Our target is the putative Se/S carrier protein-like domain-containing protein from Clostridia.

Here is the target sequence: MEKEFYVIAFESTHYAIMIEKKLKEKYNIQTIPTPREITASCGLSIKFEGEILEDIKNELIYQKSDMNLLNIYRIIRVGNKKEAEKINWR

And here is our starting minibinder: QSKKELFKELLDLAKEVAGGDDVDEFEFDEEDEEDDEEFLEKIVSIYRKIAYKVDEKDGNDKKVKRIKAALKPLNKRLQDLYYQLDEDDQ

Predicted complex (target, then binder):
């Protein structure tokens, strides 16, 4: 019954598109509508599974990604609801 | 409310911002009606195309602002569909 996944949410559509293209080349990711539990300016987010979390963090650091333009969230089921927890990725 | 209505709304916006030739590859078919996951993937693809084209344009353009405003309620409908699929995957 428990399920968790991770998303990258963005404050800029341009940035979302740029990061999605770069990650898509190397990693198994899925573009999804931004989860309603997350407040972000861009309506598109990148979903990925926990097995590649550290790889994703390292890639974002390598890309010198701006912390003001994106955040990583863990989405987990708590009872019948989903909750979003911001992950410190720097 | 219906899949066909959502598809048409997004496709119309994409045609407006990208032109008919860029979006004529998208059609609503039997697989979309019968398979929510296939439909979601198609809808997300159309949404991405709108986002790409809007990103190329002047943000102060009146047409661009209207398209961005129209996308917000559609994003909510996409979120609802995504969560229905996730719940059904339990």

Nobody has measured binding here; every structure and effect you will see is a computed prediction.

## Mutant 1

We begin with D55N/L78S/Y82F/E87K. The model cannot place the starting binder reliably, so the old residues have no contacts to report. The mutant is predicted to be neutral. Its placement is still uncertain, and the start remains the current lead.

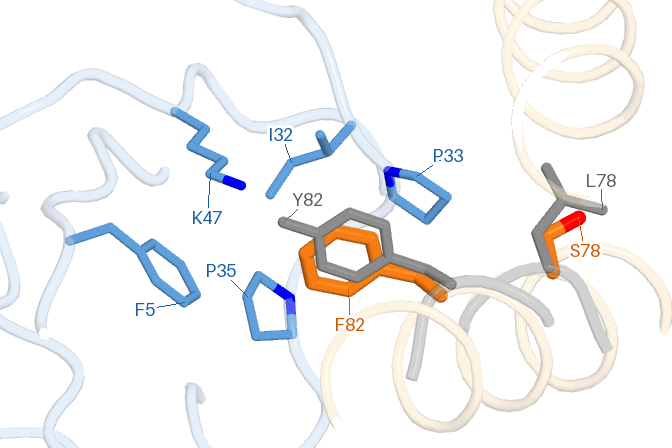
Y82F and L78S, with old side chains in gray, new ones in orange, and target residues including Ile32, Pro33 and Lys47 in blue. Throughout, dashed lines are the polar contacts of just the one model drawn; a bond that most other predictions lack is treated as absent in the text.

## Mutant 2

Next, A51L enlarges a side chain in the binder's third helix. This mutant is more likely to bind, by the model, and becomes the current lead. We now have a defined complex, with Leu51 against target Leu44. That hydrophobic contact may help this sequence settle, though it need not be essential.

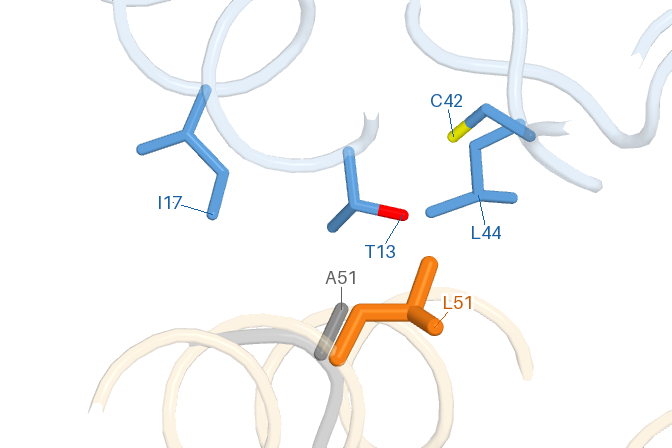
A51L with target Thr13, Ile17, Cys42 and Leu44.

## Mutant 3

Y47Q replaces a tyrosine that also rests on target Leu44. It is predicted to be deleterious. The binder's placement becomes uncertain again, perhaps because a polar glutamine covers that leucine less well than a ring does.

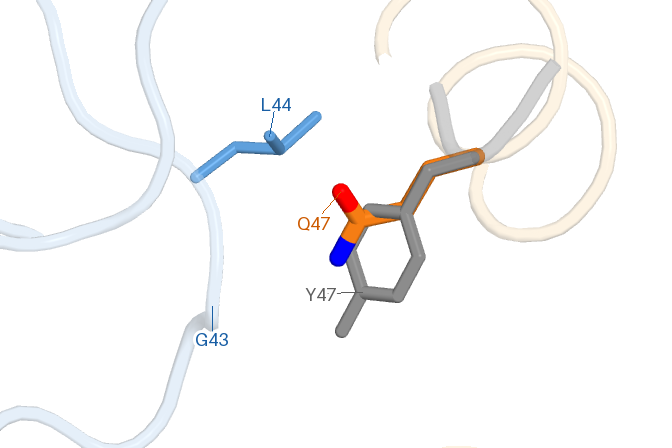
Y47Q with target Gly43 and Leu44.

## Mutant 4

Now consider D55N/Q79W/Y82D. Asp55 lies against target Thr13, His14 and Ile17. In the binder's fourth helix, Gln79 hydrogen-bonds to the target's Thr34 backbone and touches its Arg36, while Tyr82 covers target Ile32 and Pro33.

By the model, this mutant is less likely to bind. No dependable complex remains, so we cannot say which mutation is responsible.

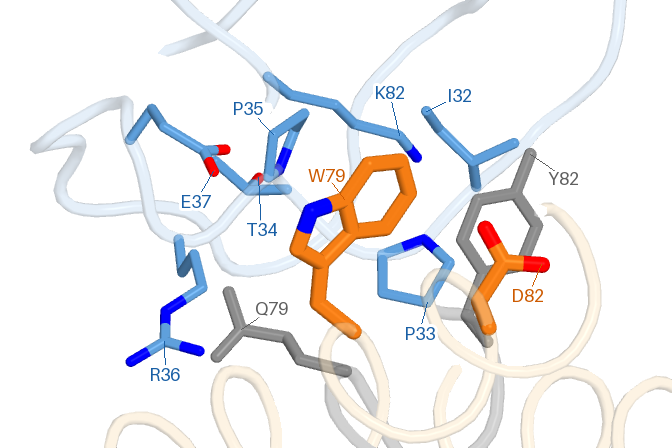
Q79W and Y82D with target Ile32 through Glu37, and Lys82.

## Mutant 5

V44M/Q79L/D86E/D88A revisits Gln79 and its hydrogen bond. Val44 touches target Pro33, Asp86 forms salt bridges with target Arg77 and Lys82, and Asp88 has no regular partner.

The combination is predicted to be strongly beneficial, and we carry all four mutations forward. Met44 stretches across target Thr31, Ile32 and Pro33, Leu79 lies on target Pro33, Pro35 and Arg36, and Glu86 pairs with target Lys47. Better hydrophobic coverage of this strand and loop is a plausible reason, but no mutation is tested alone.

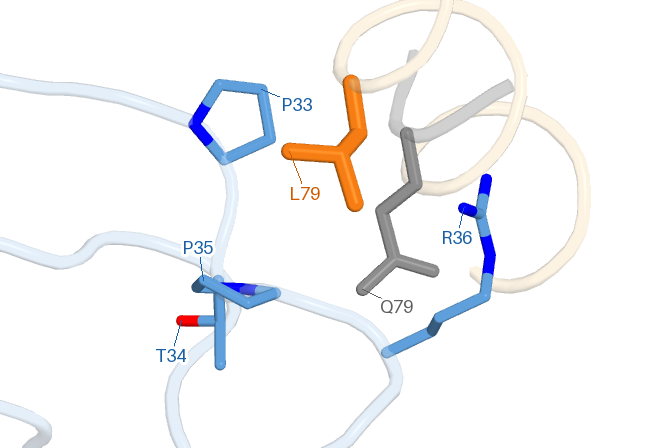
Q79L with target Pro33, Thr34, Pro35 and Arg36.

## Mutant 6

L78A shortens a leucine that sits on target Pro33. The model makes this mutant much less likely to bind. Alanine hardly reaches the proline, and binder Asp55 and Asn75 lose hydrogen bonds to the target backbone. The leucine's bulk probably helps seat both helices.

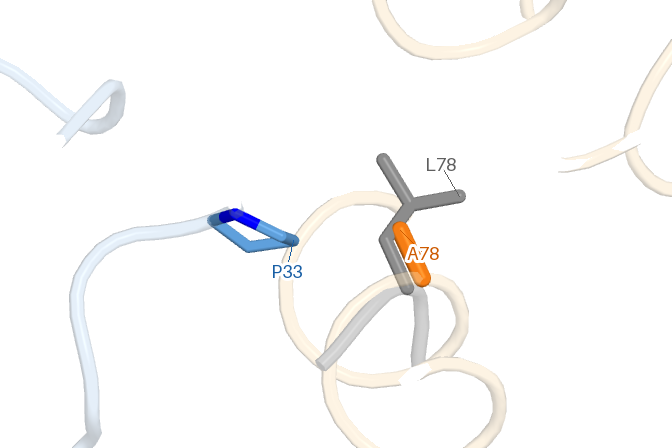
L78A with target Pro33.

## Mutant 7

Take K42R/D55E/N75Q/Y83D. Lys42 has no lasting contact, Asp55 hydrogen-bonds to target Thr13 and His14, Asn75 bonds to the target's Thr34 backbone, and Tyr83 leans on target Lys82.

Together they are predicted to be deleterious. Glu55 keeps its hydrogen bonds, but Gln75 only brushes the target. Asp83 gains salt bridges to target Arg36 and Lys82, which may not repay the loss of the ring; we cannot separate the effects.

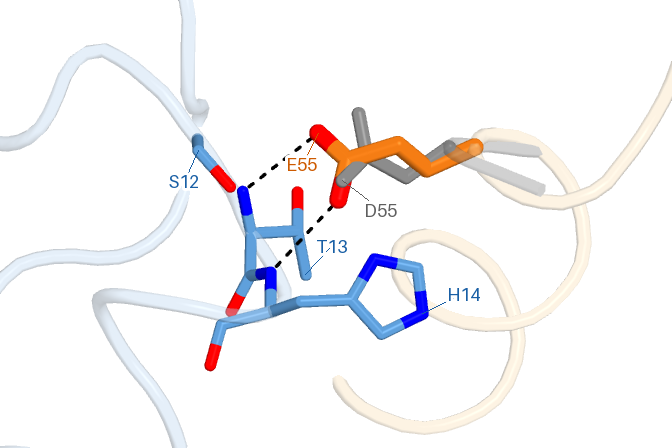
D55E with target Ser12, Thr13 and His14.

## Mutant 8

L40F changes a third-helix residue with no consistent target contact. It is predicted to be beneficial and joins the current lead. Phe40 only grazes target Gln30 and Pro33. It may extend the hydrophobic patch, but such light contact explains little.

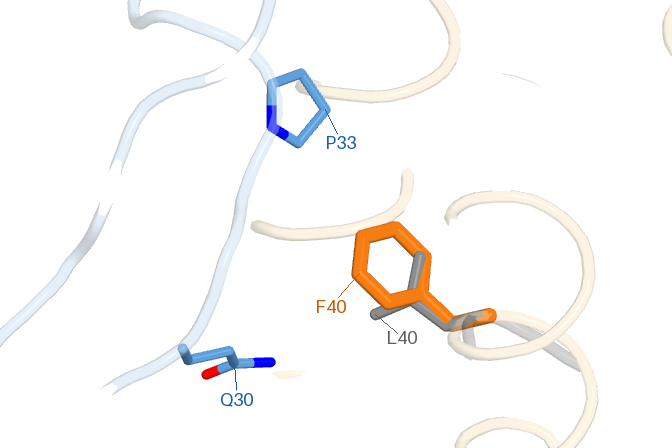
L40F with target Gln30 and Pro33.

## Mutant 9

What about Y82E? The tyrosine lies against target Gln30, Ile32 and Lys47, and hydrogen-bonds to that lysine. Binding becomes far less likely, by the model. Glu82 still touches Ile32 and forms a salt bridge with Lys47, but neighboring binder residues Leu79 and Tyr83 lose some packing. A charge pair apparently cannot replace the broad ring.

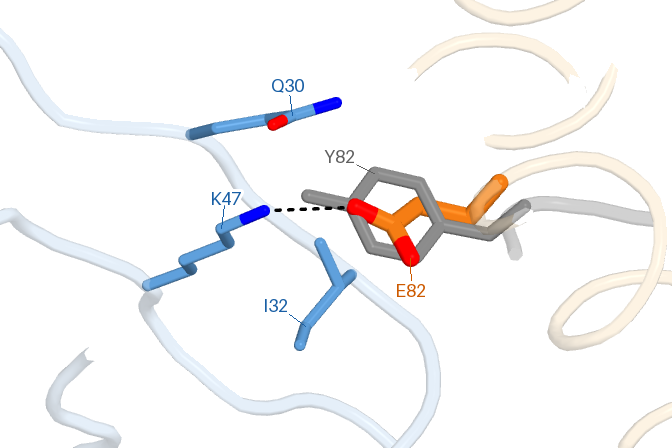
Y82E with target Gln30, Ile32 and Lys47.

## Mutant 10

In F40Y/M44K/Y83N/E87I, we change the lightly touching Phe40, and Met44, which spans target Thr31 to Pro33. Tyr83 rests on target Phe5 and Lys82, while Glu87 meets target Met1 and Arg77.

This set is predicted to be strongly deleterious. Lys44 trades its packing for a hydrogen bond to the target's Thr31 backbone, Tyr40 and Asn83 make only glancing contact, and Ile87 disengages. Lost hydrophobic coverage is a reasonable guess, though we cannot pin it on one position.

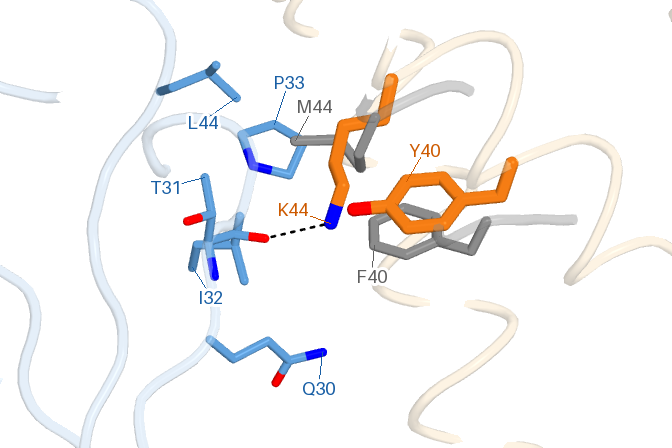
M44K and F40Y with target Gln30 through Pro33, and Leu44.

## Mutant 11

Next comes E41K/D55E/K76D. Glu41 skims target Gln30, Asp55 hydrogen-bonds to target Thr13 and His14, and Lys76 just reaches target Arg36.

The mutant is more likely to bind, by the model, and all three mutations enter the current lead. Asp76 forms a salt bridge and a backbone hydrogen bond with Arg36, Glu55 adds a hydrogen bond to target Ser12, and Lys41 has no regular partner. Both acids make chemical sense, one facing an arginine and the other the backbone amides at a helix's start, but their separate contributions are unknown.

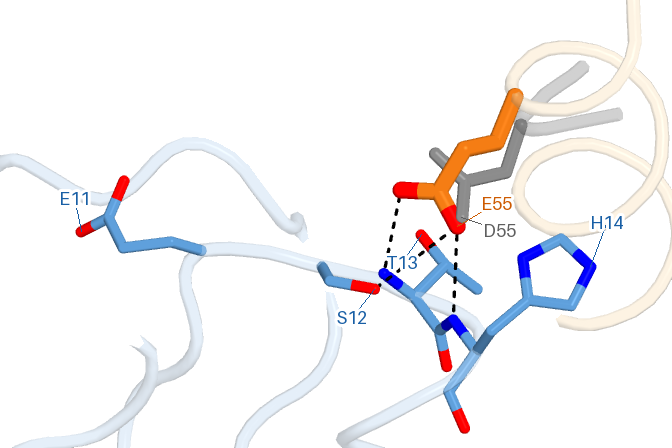
D55E with target Glu11, Ser12, Thr13 and His14.

## Mutant 12

E55H replaces the glutamate bonded to target Ser12, Thr13 and His14. The predicted effect is deleterious. Histidine touches Thr13 but makes none of those hydrogen bonds, suggesting that this helix end prefers a carboxylate.

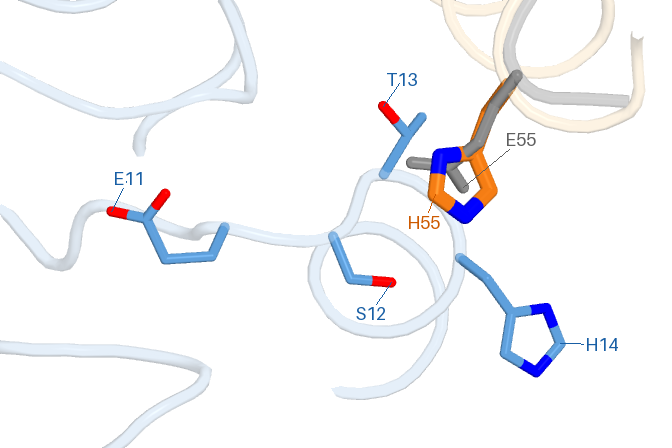
E55H with target Glu11 through His14.

## Mutant 13

Y82I returns to the tyrosine on target Ile32 and Lys47. By the model, the mutant is less likely to bind. Ile82 touches target Gln30 instead, and the hydrogen bond to Lys47 disappears. Hydrophobicity alone seems insufficient; tyrosine's reach and hydroxyl may both matter.

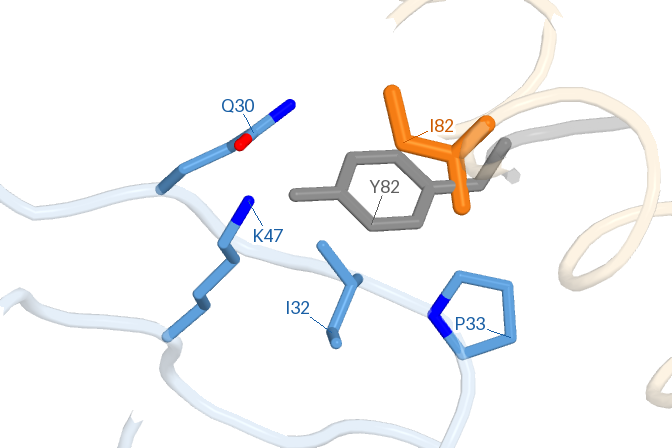
Y82I with target Gln30, Ile32, Pro33 and Lys47.

## Mutant 14

Next door, Y83W enlarges the ring resting on target Phe5 and Lys82. It is predicted to be deleterious. Tryptophan keeps both partners, but binder Glu86 loses its salt bridge to target Lys47, so the extra bulk may disturb its neighbors.

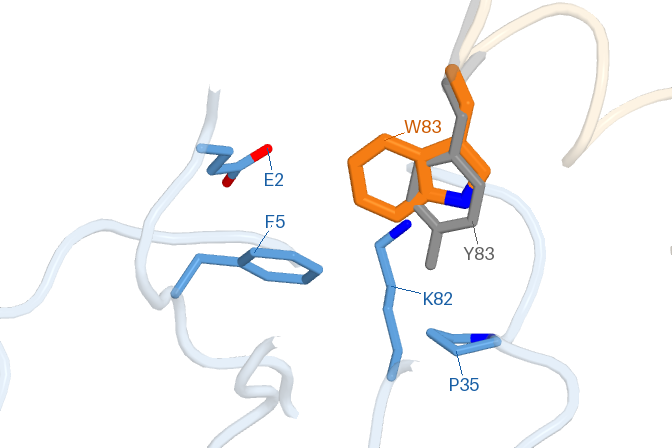
Y83W with target Glu2, Phe5, Pro35 and Lys82.

## Mutant 15

K72R swaps a lysine that brushes target Arg36. The model finds binding about as likely as before, and we keep the current lead. Arg72 makes no stable contact, as you might expect at the interface's edge.

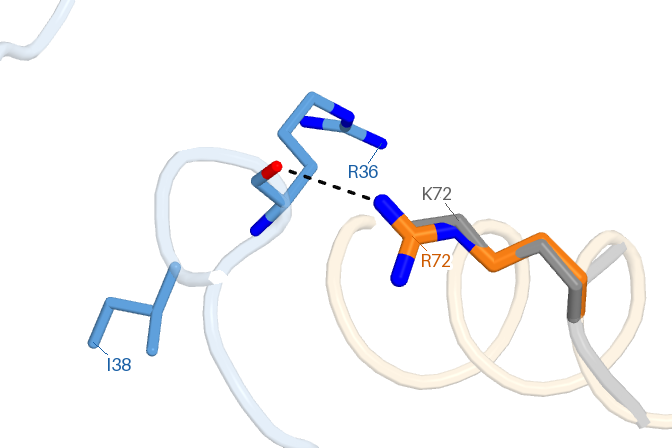
K72R with target Arg36 and Ile38.

## Mutant 16

E87Q removes the charge from a residue that now has no persistent target partner. It is predicted to be neutral and is not kept. Gln87 also stays free, so the charge probably matters little.

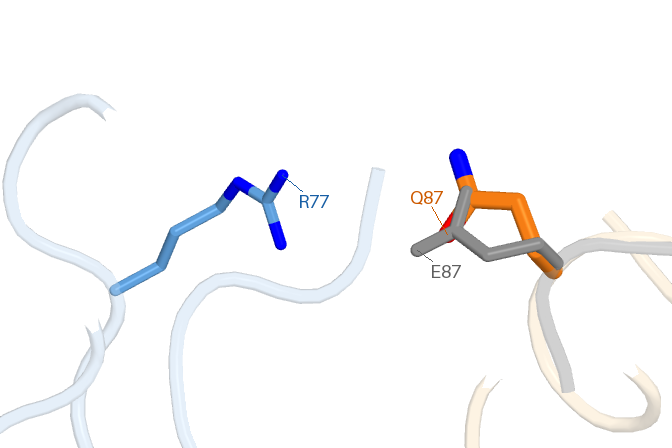
E87Q with target Arg77.

## Mutant 17

Now look at M44L/E56S/L78H/E87M. Met44 covers target Thr31 to Pro33, and Leu78 shares that proline. Glu56 grazes target His14, and Glu87 is unengaged.

This mutant is far less likely to bind, by the model. Leu44 retains only Thr31, His78 puts a more polar ring on Pro33, and Ser56 and Met87 find no partner. I suspect poorer hydrophobic packing around the proline, although the mutations come together.

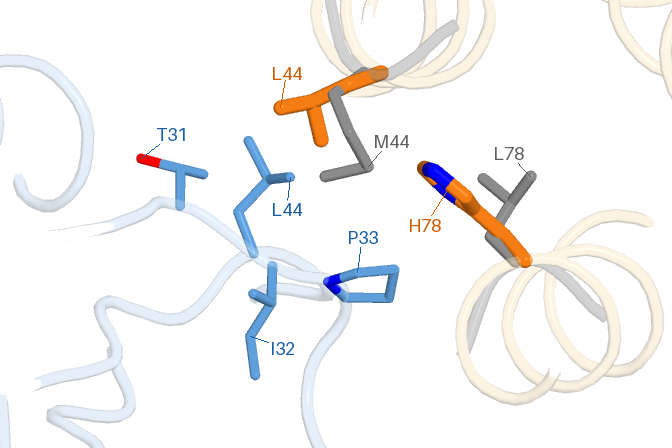
M44L and L78H with target Thr31, Ile32, Pro33 and Leu44.

## Mutant 18

N75Q, alone this time, lengthens the amide bonded to the target's Thr34 backbone. The prediction is neutral, and Asn75 stays. Glutamine preserves the bond here, which hints that the other mutations in mutant 7 contributed to its setback, although the background differs.

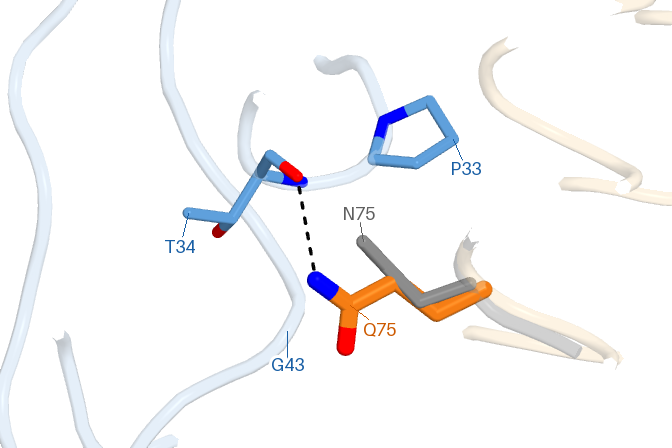
N75Q with target Pro33, Thr34 and Gly43.

## Mutant 19

L51G removes the side chain lying on target Thr13, Gly43 and Leu44. It is predicted to be neutral, so Leu51 stays. Glycine scarcely reaches Thr13, while binder Tyr47 picks up target Gly43. Perhaps the interface now has enough support elsewhere, but the contacts do not fully explain why leucine helps in mutant 2 and is dispensable here.

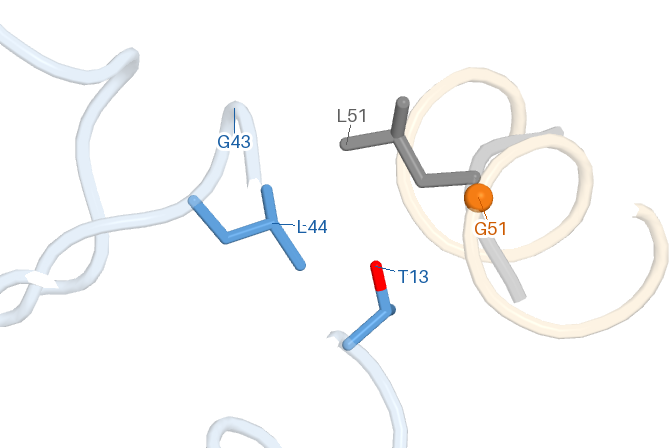
L51G with target Thr13, Gly43 and Leu44.

## What this target wants

The best design overall is mutant 11, carrying L40F/E41K/V44M/A51L/D55E/K76D/Q79L/D86E/D88A. By the model, it is far more likely to bind than the start, and its interface is predicted with confidence.

Here is its sequence: QSKKELFKELLDLAKEVAGGDDVDEFEFDEEDEEDDEEFFKKIMSIYRKILYKVEEKDGNDKKVKRIKAALKPLNDRLLDLYYQLEEADQ

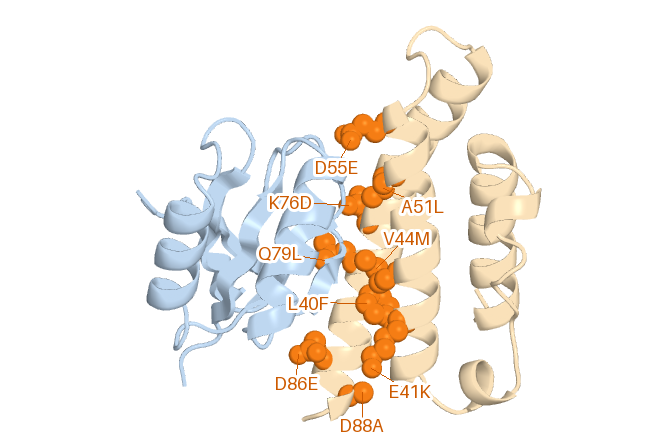
The final complex, with the target pale blue, the binder pale orange, and side chains that differ from the start as orange spheres.

The predictions favor a hydrophobic cluster around target Pro33, supplied by binder Phe40, Met44, Leu78 and Leu79. They also favor binder tyrosines: at 47 against target Leu44, at 82 against target Ile32 and Lys47, and at 83 against target Phe5 and Lys82.

Around that packing, they favor an acid at binder position 55 to cap the target helix at Thr13 and His14. The best design also pairs Asp76 and Asp80 with target Arg36, Glu86 with target Lys47, and Arg48 with target Glu20, though none of these is tested alone. Binder positions 51, 72, 75 and 87 tolerate the single mutations tried in that design.

The predictions argue against shrinking Leu78, putting polar residues in the cluster, placing histidine at 55, or replacing those tyrosines, even when the replacement gains a salt bridge.